# Shaping a minibinder for a 2Fe-2S domain protein

The starting design was a helical minibinder of 63 residues, set against a mostly loop-built surface of a 2Fe-2S iron-sulfur cluster binding domain-containing protein.

Target sequence: MERSSDRGSTASSSRTATVEYLNDEVVADRGWDPRDGEAFTRAATSDLPPEDYGTIEVERDEYVLEAAEAAGLDWPSSCRAGACTNCAAVVVEGEIDMELQQILSDEEVEQEDVVLTCIGTPASDRVKLLYNAKHRDRLQNRVI

Starting binder: PNHRYRKELDRLYREAIAELRRRGASPSKIRLVRRRYENLRRMKDGELAYRIFENFIELVMNQ

A model of the two together, with the target as the first chain:
Amino acid sequence: MERSSDRGSTASSSRTATVEYLNDEVVADRGWDPRDGEAFTRAATSDLPPEDYGTIEVERDEYVLEAAEAAGLDWPSSCRAGACTNCAAVVVEGEIDMELQQILSDEEVEQEDVVLTCIGTPASDRVKLLYNAKHRDRLQNRVI
Amino acid sequence: PNHRYRKELDRLYREAIAELRRRGASPSKIRLVRRRYENLRRMKDGELAYRIFENFIELVMNQ
Repeated sequence: MERSSDRGSTASSSRTATVEYLNDEVVADRGWDPRDGEAFTRAATSDLPPEDYGTIEVERDEYVLEAAEAAGLDWPSSCRAGACTNCAAVVVEGEIDMELQQILSDEEVEQEDVVLTCIGTPASDRVKLLYNAKHRDRLQNRVI
Repeated sequence: PNHRYRKELDRLYREAIAELRRRGASPSKIRLVRRRYENLRRMKDGELAYRIFENFIELVMNQ
């Protein structure tokens, strides 16, 4: 038994993050502003299907893409290795850490808050995420 | 078919893991490399998968 024996030998419960997701194409199609939380407020009252808007619970050591797939969502993916933008998303609120990636510029990561869901894990308790961002002009040239 | 590049990918993986172990790499780094290899091994385009893994290993080895 580990030093924390009153919690059991291998406490499998881990802190999870709530990821509120919104399909970036819905934002574009409806002409919403993607850069603030107002798009998510509008989405919540727009009777969108669960594929386009909802919440998922993601463990801290779980890739966001894999959590979405485990929840039955069909999010875009291809290489699953941080080398293409098929799984790209934009963080509107909260934080996602990425493992080593080799395709996004520093500007895209640091200024535009682009993440790759195939290698990204939540780093805050709550995240608002625009998934399916691969269609943005600057990201399309690295879709495979 | 991509059989040649898949063989090269497998060899690069084995060599990378052996080298990381010689360097005393952490278990988390070993797991990262393994997960990347497993995902890339499943890509339809074997040459692209090999190029992606080669570049990734270069980054890992220069950390």

From the binder's second helix, L32 lay against target E99, R35 against Y63, N39 against R80, and R36 and L40 against A81. Binder M43, in the following loop, met C79, while I52 and F56 in the third helix covered target A83 and L100. All interfaces were generated by a model and scored to predict effects on binding, so neither structures nor outcomes were measured. Each mutant was made from, and compared with, the best design so far, called the reference.

## 1. N39→K

Binder N39 rested against target R80 and hydrogen-bonded to its backbone. With lysine there, predicted affinity decreased sharply. The mutant could not be placed reliably, perhaps because a long, positive side chain suited the space beside R80 less well than a compact amide.

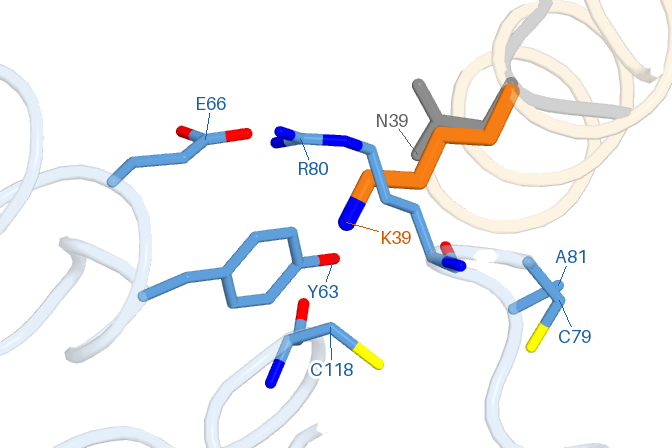
N39→K overlaid on the reference pose, with the old side chain gray, the new one orange, and target residues, including R80 and A81, blue. Throughout, dashed lines are the polar contacts of just the one model drawn; only those that persist from model to model count as bonds in the text.

## 2. L32→M and N55→R

Binder L32 touched target E99, and N55 only grazed Q102. The double mutant was far superior by the score and became the reference. M32 kept the E99 contact, while R55 settled against Q102. Arginine's longer reach may have helped, although neither replacement was tested alone.

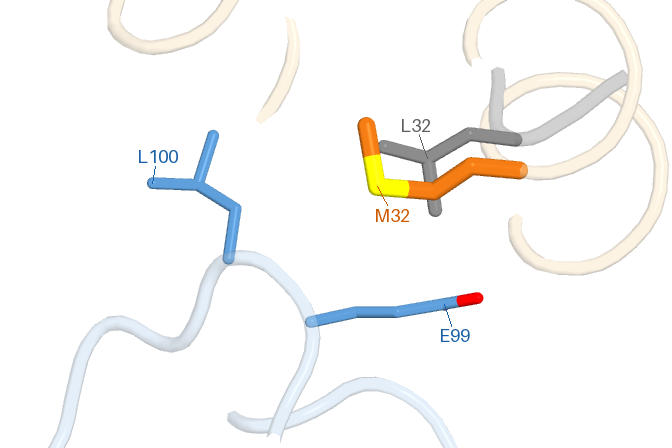
L32→M beside target E99 and L100.

## 3. N39→R and V60→I

These replacements altered binder N39, bonded to the target's R80 backbone, and V60, which just brushed L100. Predicted affinity decreased. Yet R39 retained the R80 contacts and added packing with Y63, a salt bridge to E66 and a hydrogen bond to the C118 backbone, and I60 rested on L100. The richer contacts did not explain the loss.

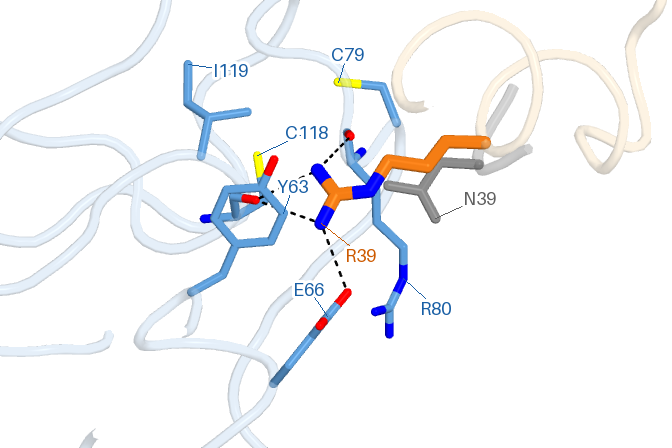
N39→R among target Y63, E66, R80 and C118.

## 4. R35→K

In the reference, binder R35 lay along target Y63 and formed a salt bridge with E66. Lysine proved superior by the score and was carried forward. It made the same contacts, so the cause was unclear; its smaller charged tip may have fitted more easily.

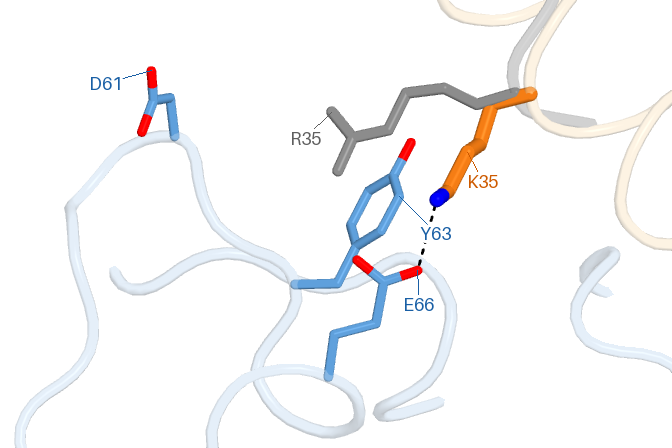
R35→K with target D61, Y63 and E66.

## 5. R36→F and V60→L

Binder R36 touched target A81, hydrogen-bonded to the A81 and L100 backbones and paired with E99; V60 now rested on L100. The mutant was far inferior by the score, with no dependable binding arrangement. Phenylalanine offers neither charge nor hydrogen-bond donors, making position 36 the likelier cause.

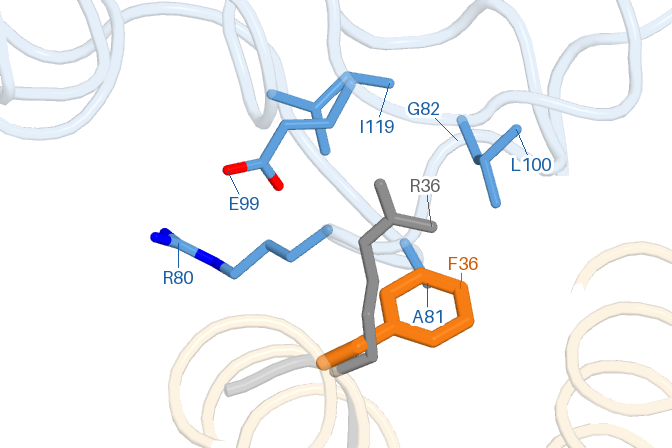
R36→F superimposed on the reference pose near target A81, E99 and L100.

## 6. V60→F

Binder V60, in contact with target L100, was replaced alone by phenylalanine. Predicted affinity decreased. F60 still met L100, but binder Q63 lost its own contact with that residue, suggesting that the ring disturbed nearby packing.

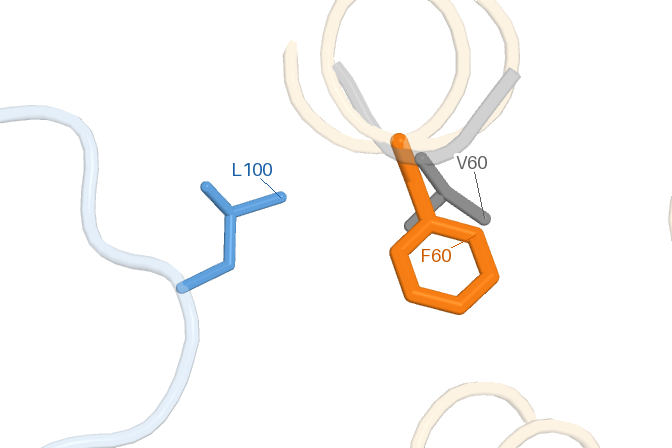
V60→F next to target L100.

## 7. R55→Q

Glutamine replaced binder R55, which lay against target Q102. The result was inferior by the score. Q55 scarcely reached Q102, and the backbone hydrogen bond linking binder I52 to Q102 disappeared. New contacts from binder M32 to L100 and from L59 to L100 and Q102 apparently did not make up for these losses.

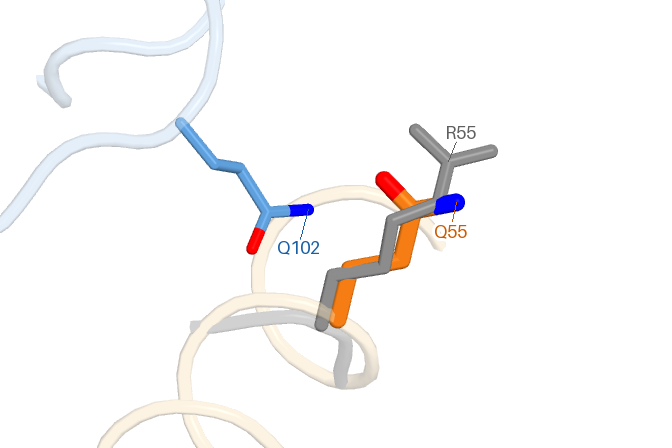
R55→Q beside target Q102.

## 8. K35→R and F56→L

Binder K35 engaged target Y63 and E66, while F56 covered L100. Replacing both decreased predicted affinity, although each position kept its partners. The return to arginine probably contributed, given the earlier comparison at position 35; leucine's separate effect remained unknown.

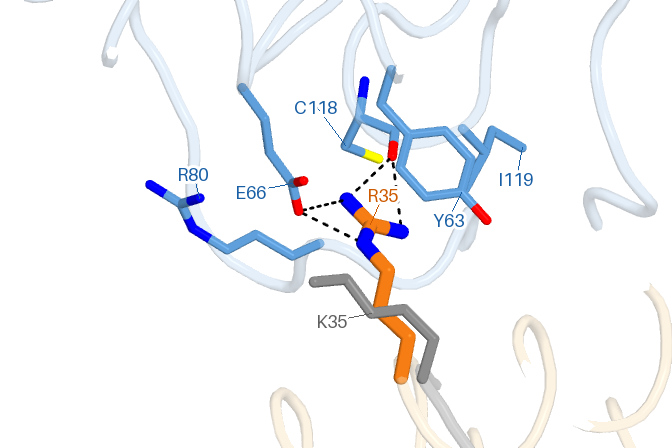
K35→R near target Y63, E66 and R80.

## 9. L48→V

Binder L48, in marginal contact with target I144, was shortened to valine. Predicted affinity was essentially unchanged, and the reference was retained. V48 made no persistent target contact, which suggested that this edge of the interface contributed little.

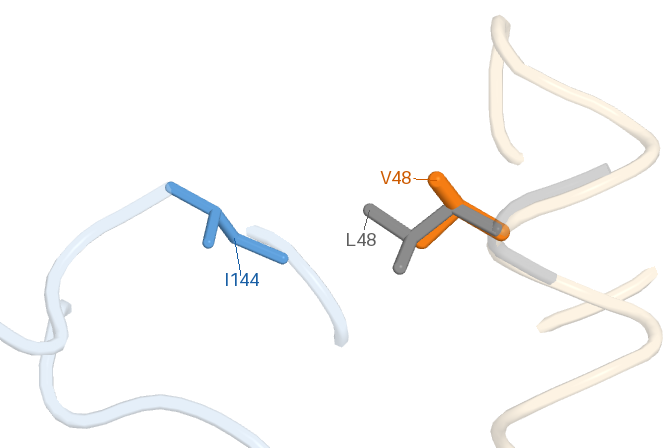
L48→V with target I144.

## 10. I52→H and V60→L

Binder I52 sat on target A83 and shared a backbone hydrogen bond with Q102; V60 touched L100. Predicted affinity increased, and both replacements entered the reference.

H52 preserved the old contacts, packed against Q102 and added hydrogen bonds to Q102 and the A81 backbone. L60 stayed on L100. Elsewhere, binder M43 gained contact with A83 and L59 with Q102, while R36 shifted its hydrogen bonding from the A81 and L100 backbones to that of E99. Histidine's ability to both pack and hydrogen-bond plausibly suited this loop surface, but its share of the gain was not isolated.

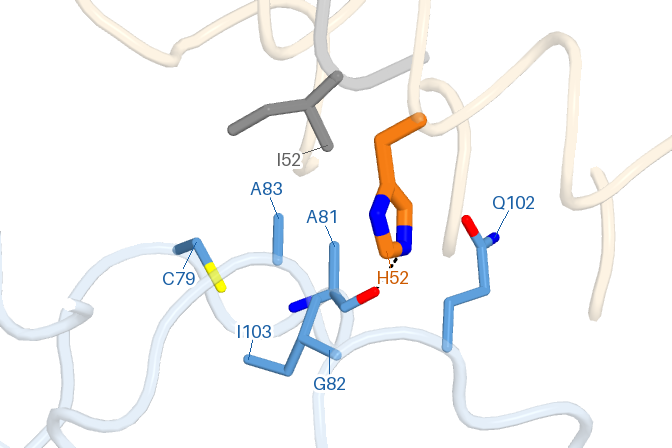
I52→H among target A81, A83 and Q102.

## 11. L40→W

Tryptophan replaced binder L40, which leaned on target A81. Predicted affinity decreased steeply, and no trustworthy complex emerged. Because alanine is so short, a residue packed on it lies close to the target backbone, where there may have been no room for an indole ring.

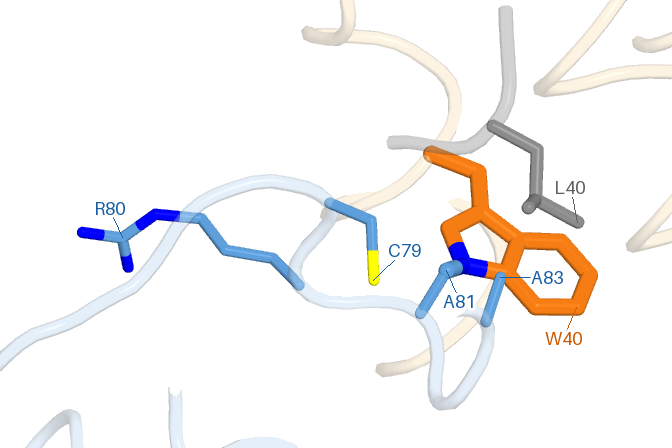
L40→W beside target C79, R80, A81 and A83.

## 12. R36→T and L59→I

Binder R36 touched target A81 and held E99 through both its charge and its backbone; L59 met Q102. By the score this mutant was far inferior, and its placement was uncertain. Threonine, short and neutral, probably could not reproduce arginine's bonds, though I59 may also have cost something.

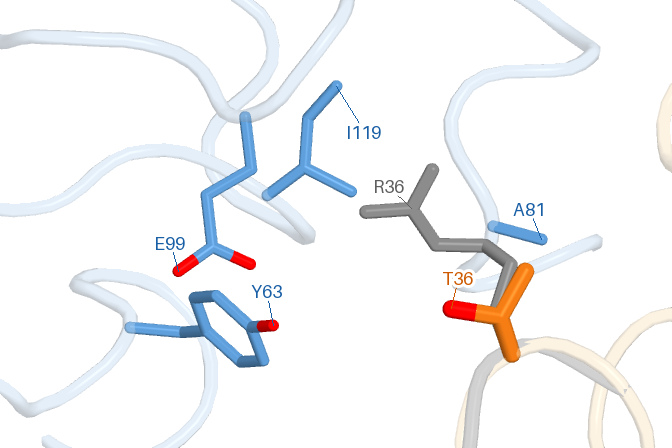
R36→T overlaid on the reference pose near target A81 and E99.

## 13. K35→Q and N39→Y

Binder K35 contacted target Y63 and E66, and N39 bonded to the R80 backbone. A large decrease in predicted affinity followed their replacement. With no reliable structure to inspect, either the loss of the charge facing E66 or the bulk of tyrosine beside R80 could have been responsible.

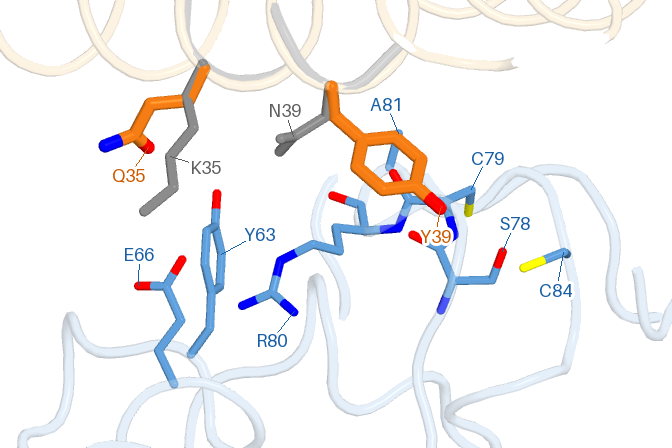
K35→Q and N39→Y placed on the reference pose with target Y63, E66 and R80.

## 14. R36→Y and L40→W

Binder R36 and L40 both met target A81, with R36 also bonded to E99. The aromatic pair was far inferior by the score and gave no convincing pose. Since W40 alone had already caused a large loss, this said little about tyrosine.

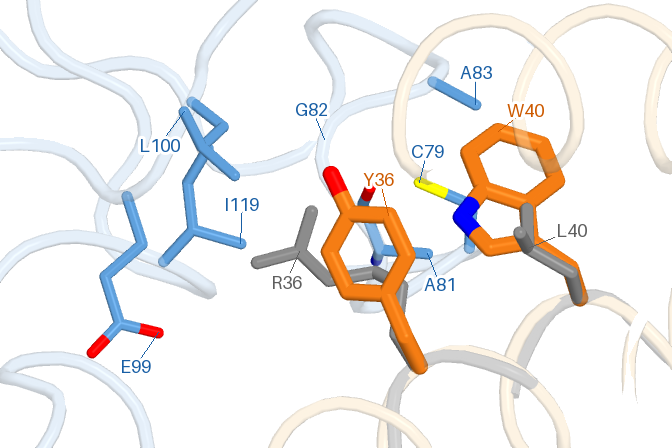
R36→Y and L40→W superimposed on the reference pose around target A81, A83 and E99.

## 15. H52→R and F56→I

Binder H52 linked target A81, A83 and Q102, while F56 lay over L100. Predicted affinity decreased greatly, and the binding geometry was unresolved. Arginine may have been too long for histidine's site, or isoleucine may have covered L100 less well.

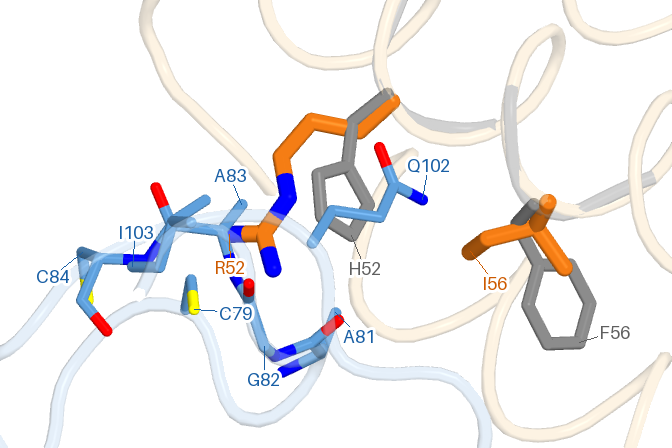
H52→R and F56→I overlaid on the reference pose near target A81, A83 and Q102.

## 16. R55→H and L60→V

Binder R55 rested on target Q102 and L60 on L100. The mutant scored about level with the reference and was not adopted. H55 both packed against Q102 and hydrogen-bonded to it, whereas V60 hardly reached L100. Binder L59 gained contact with L100, and R36 lost its E99 salt bridge. Gains and losses may have cancelled.

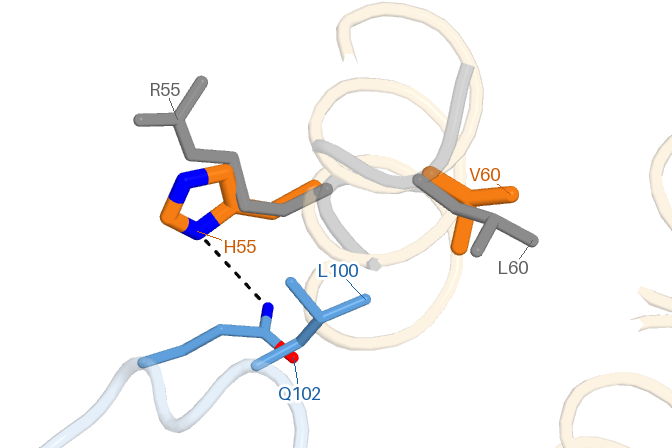
R55→H and L60→V with target L100 and Q102.

## 17. R36→K and L60→F

Lysine replaced binder R36, the partner of target A81 and E99, and phenylalanine replaced L60 against L100. The mutant was far inferior by the score and could not be positioned with confidence. Lysine keeps the charge but lacks arginine's broad hydrogen-bonding group, which may have mattered. However, F60 had also been unfavorable on its own.

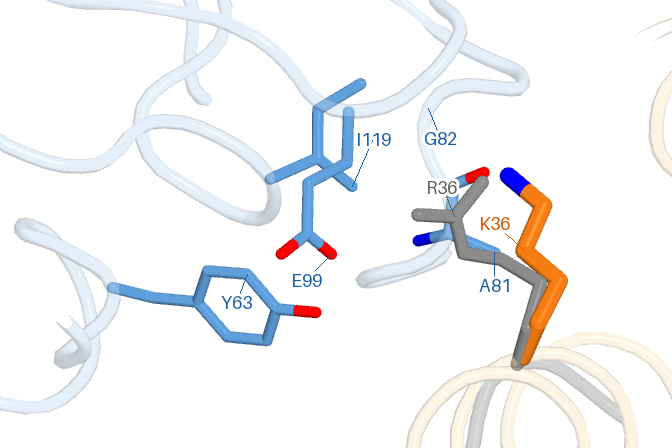
R36→K placed on the reference pose beside target A81, G82 and E99.

## 18. R36→F and N39→D

Binder R36 engaged target A81 and E99, and N39 held the R80 backbone. Predicted affinity decreased markedly, leaving no credible pose. F36 removed the charge facing E99, while aspartate, despite a charge complementary to R80, lacks asparagine's hydrogen-bond donor. Either loss could have contributed.

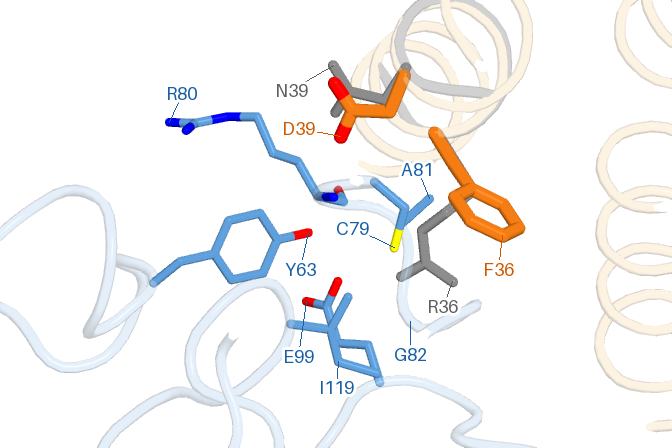
R36→F and N39→D overlaid on the reference pose with target R80, A81 and E99.

## The final design and what the target wants

The best design was mutant 10, far superior to the start by the score and with a confidently predicted interface. It carried L32→M, R35→K, I52→H, N55→R and V60→L.

Final binder: PNHRYRKELDRLYREAIAELRRRGASPSKIRMVRKRYENLRRMKDGELAYRHFERFIELLMNQ

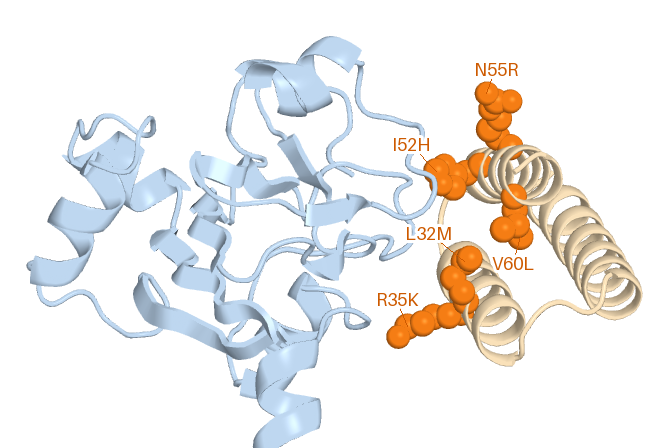
The final complex, with the target pale blue, the binder pale orange and side chains that differ from the start shown as orange spheres.

On the binder's second helix, the predictions favored positive side chains facing the target's acids: lysine at 35 for E66 and Y63, and arginine at 36 for E99. They also favored a small amide at 39 for the R80 backbone and leucine at 40 against A81. Binder M43 covered C79 and A83 but was never varied, and M32 was never tested alone.

On the third helix, the favored design put polar side chains that also pack, H52 and R55, against target Q102, with L59 alongside and hydrophobic F56 and L60 over L100. Histidine at 55 appeared tolerable, at least together with valine at 60.

The predictions argued against tryptophan at 40, phenylalanine at 60, glutamine at 55 and lysine at 39. Every mutant that replaced binder R36 or N39 was inferior by the score, although R36 was only ever changed together with another residue.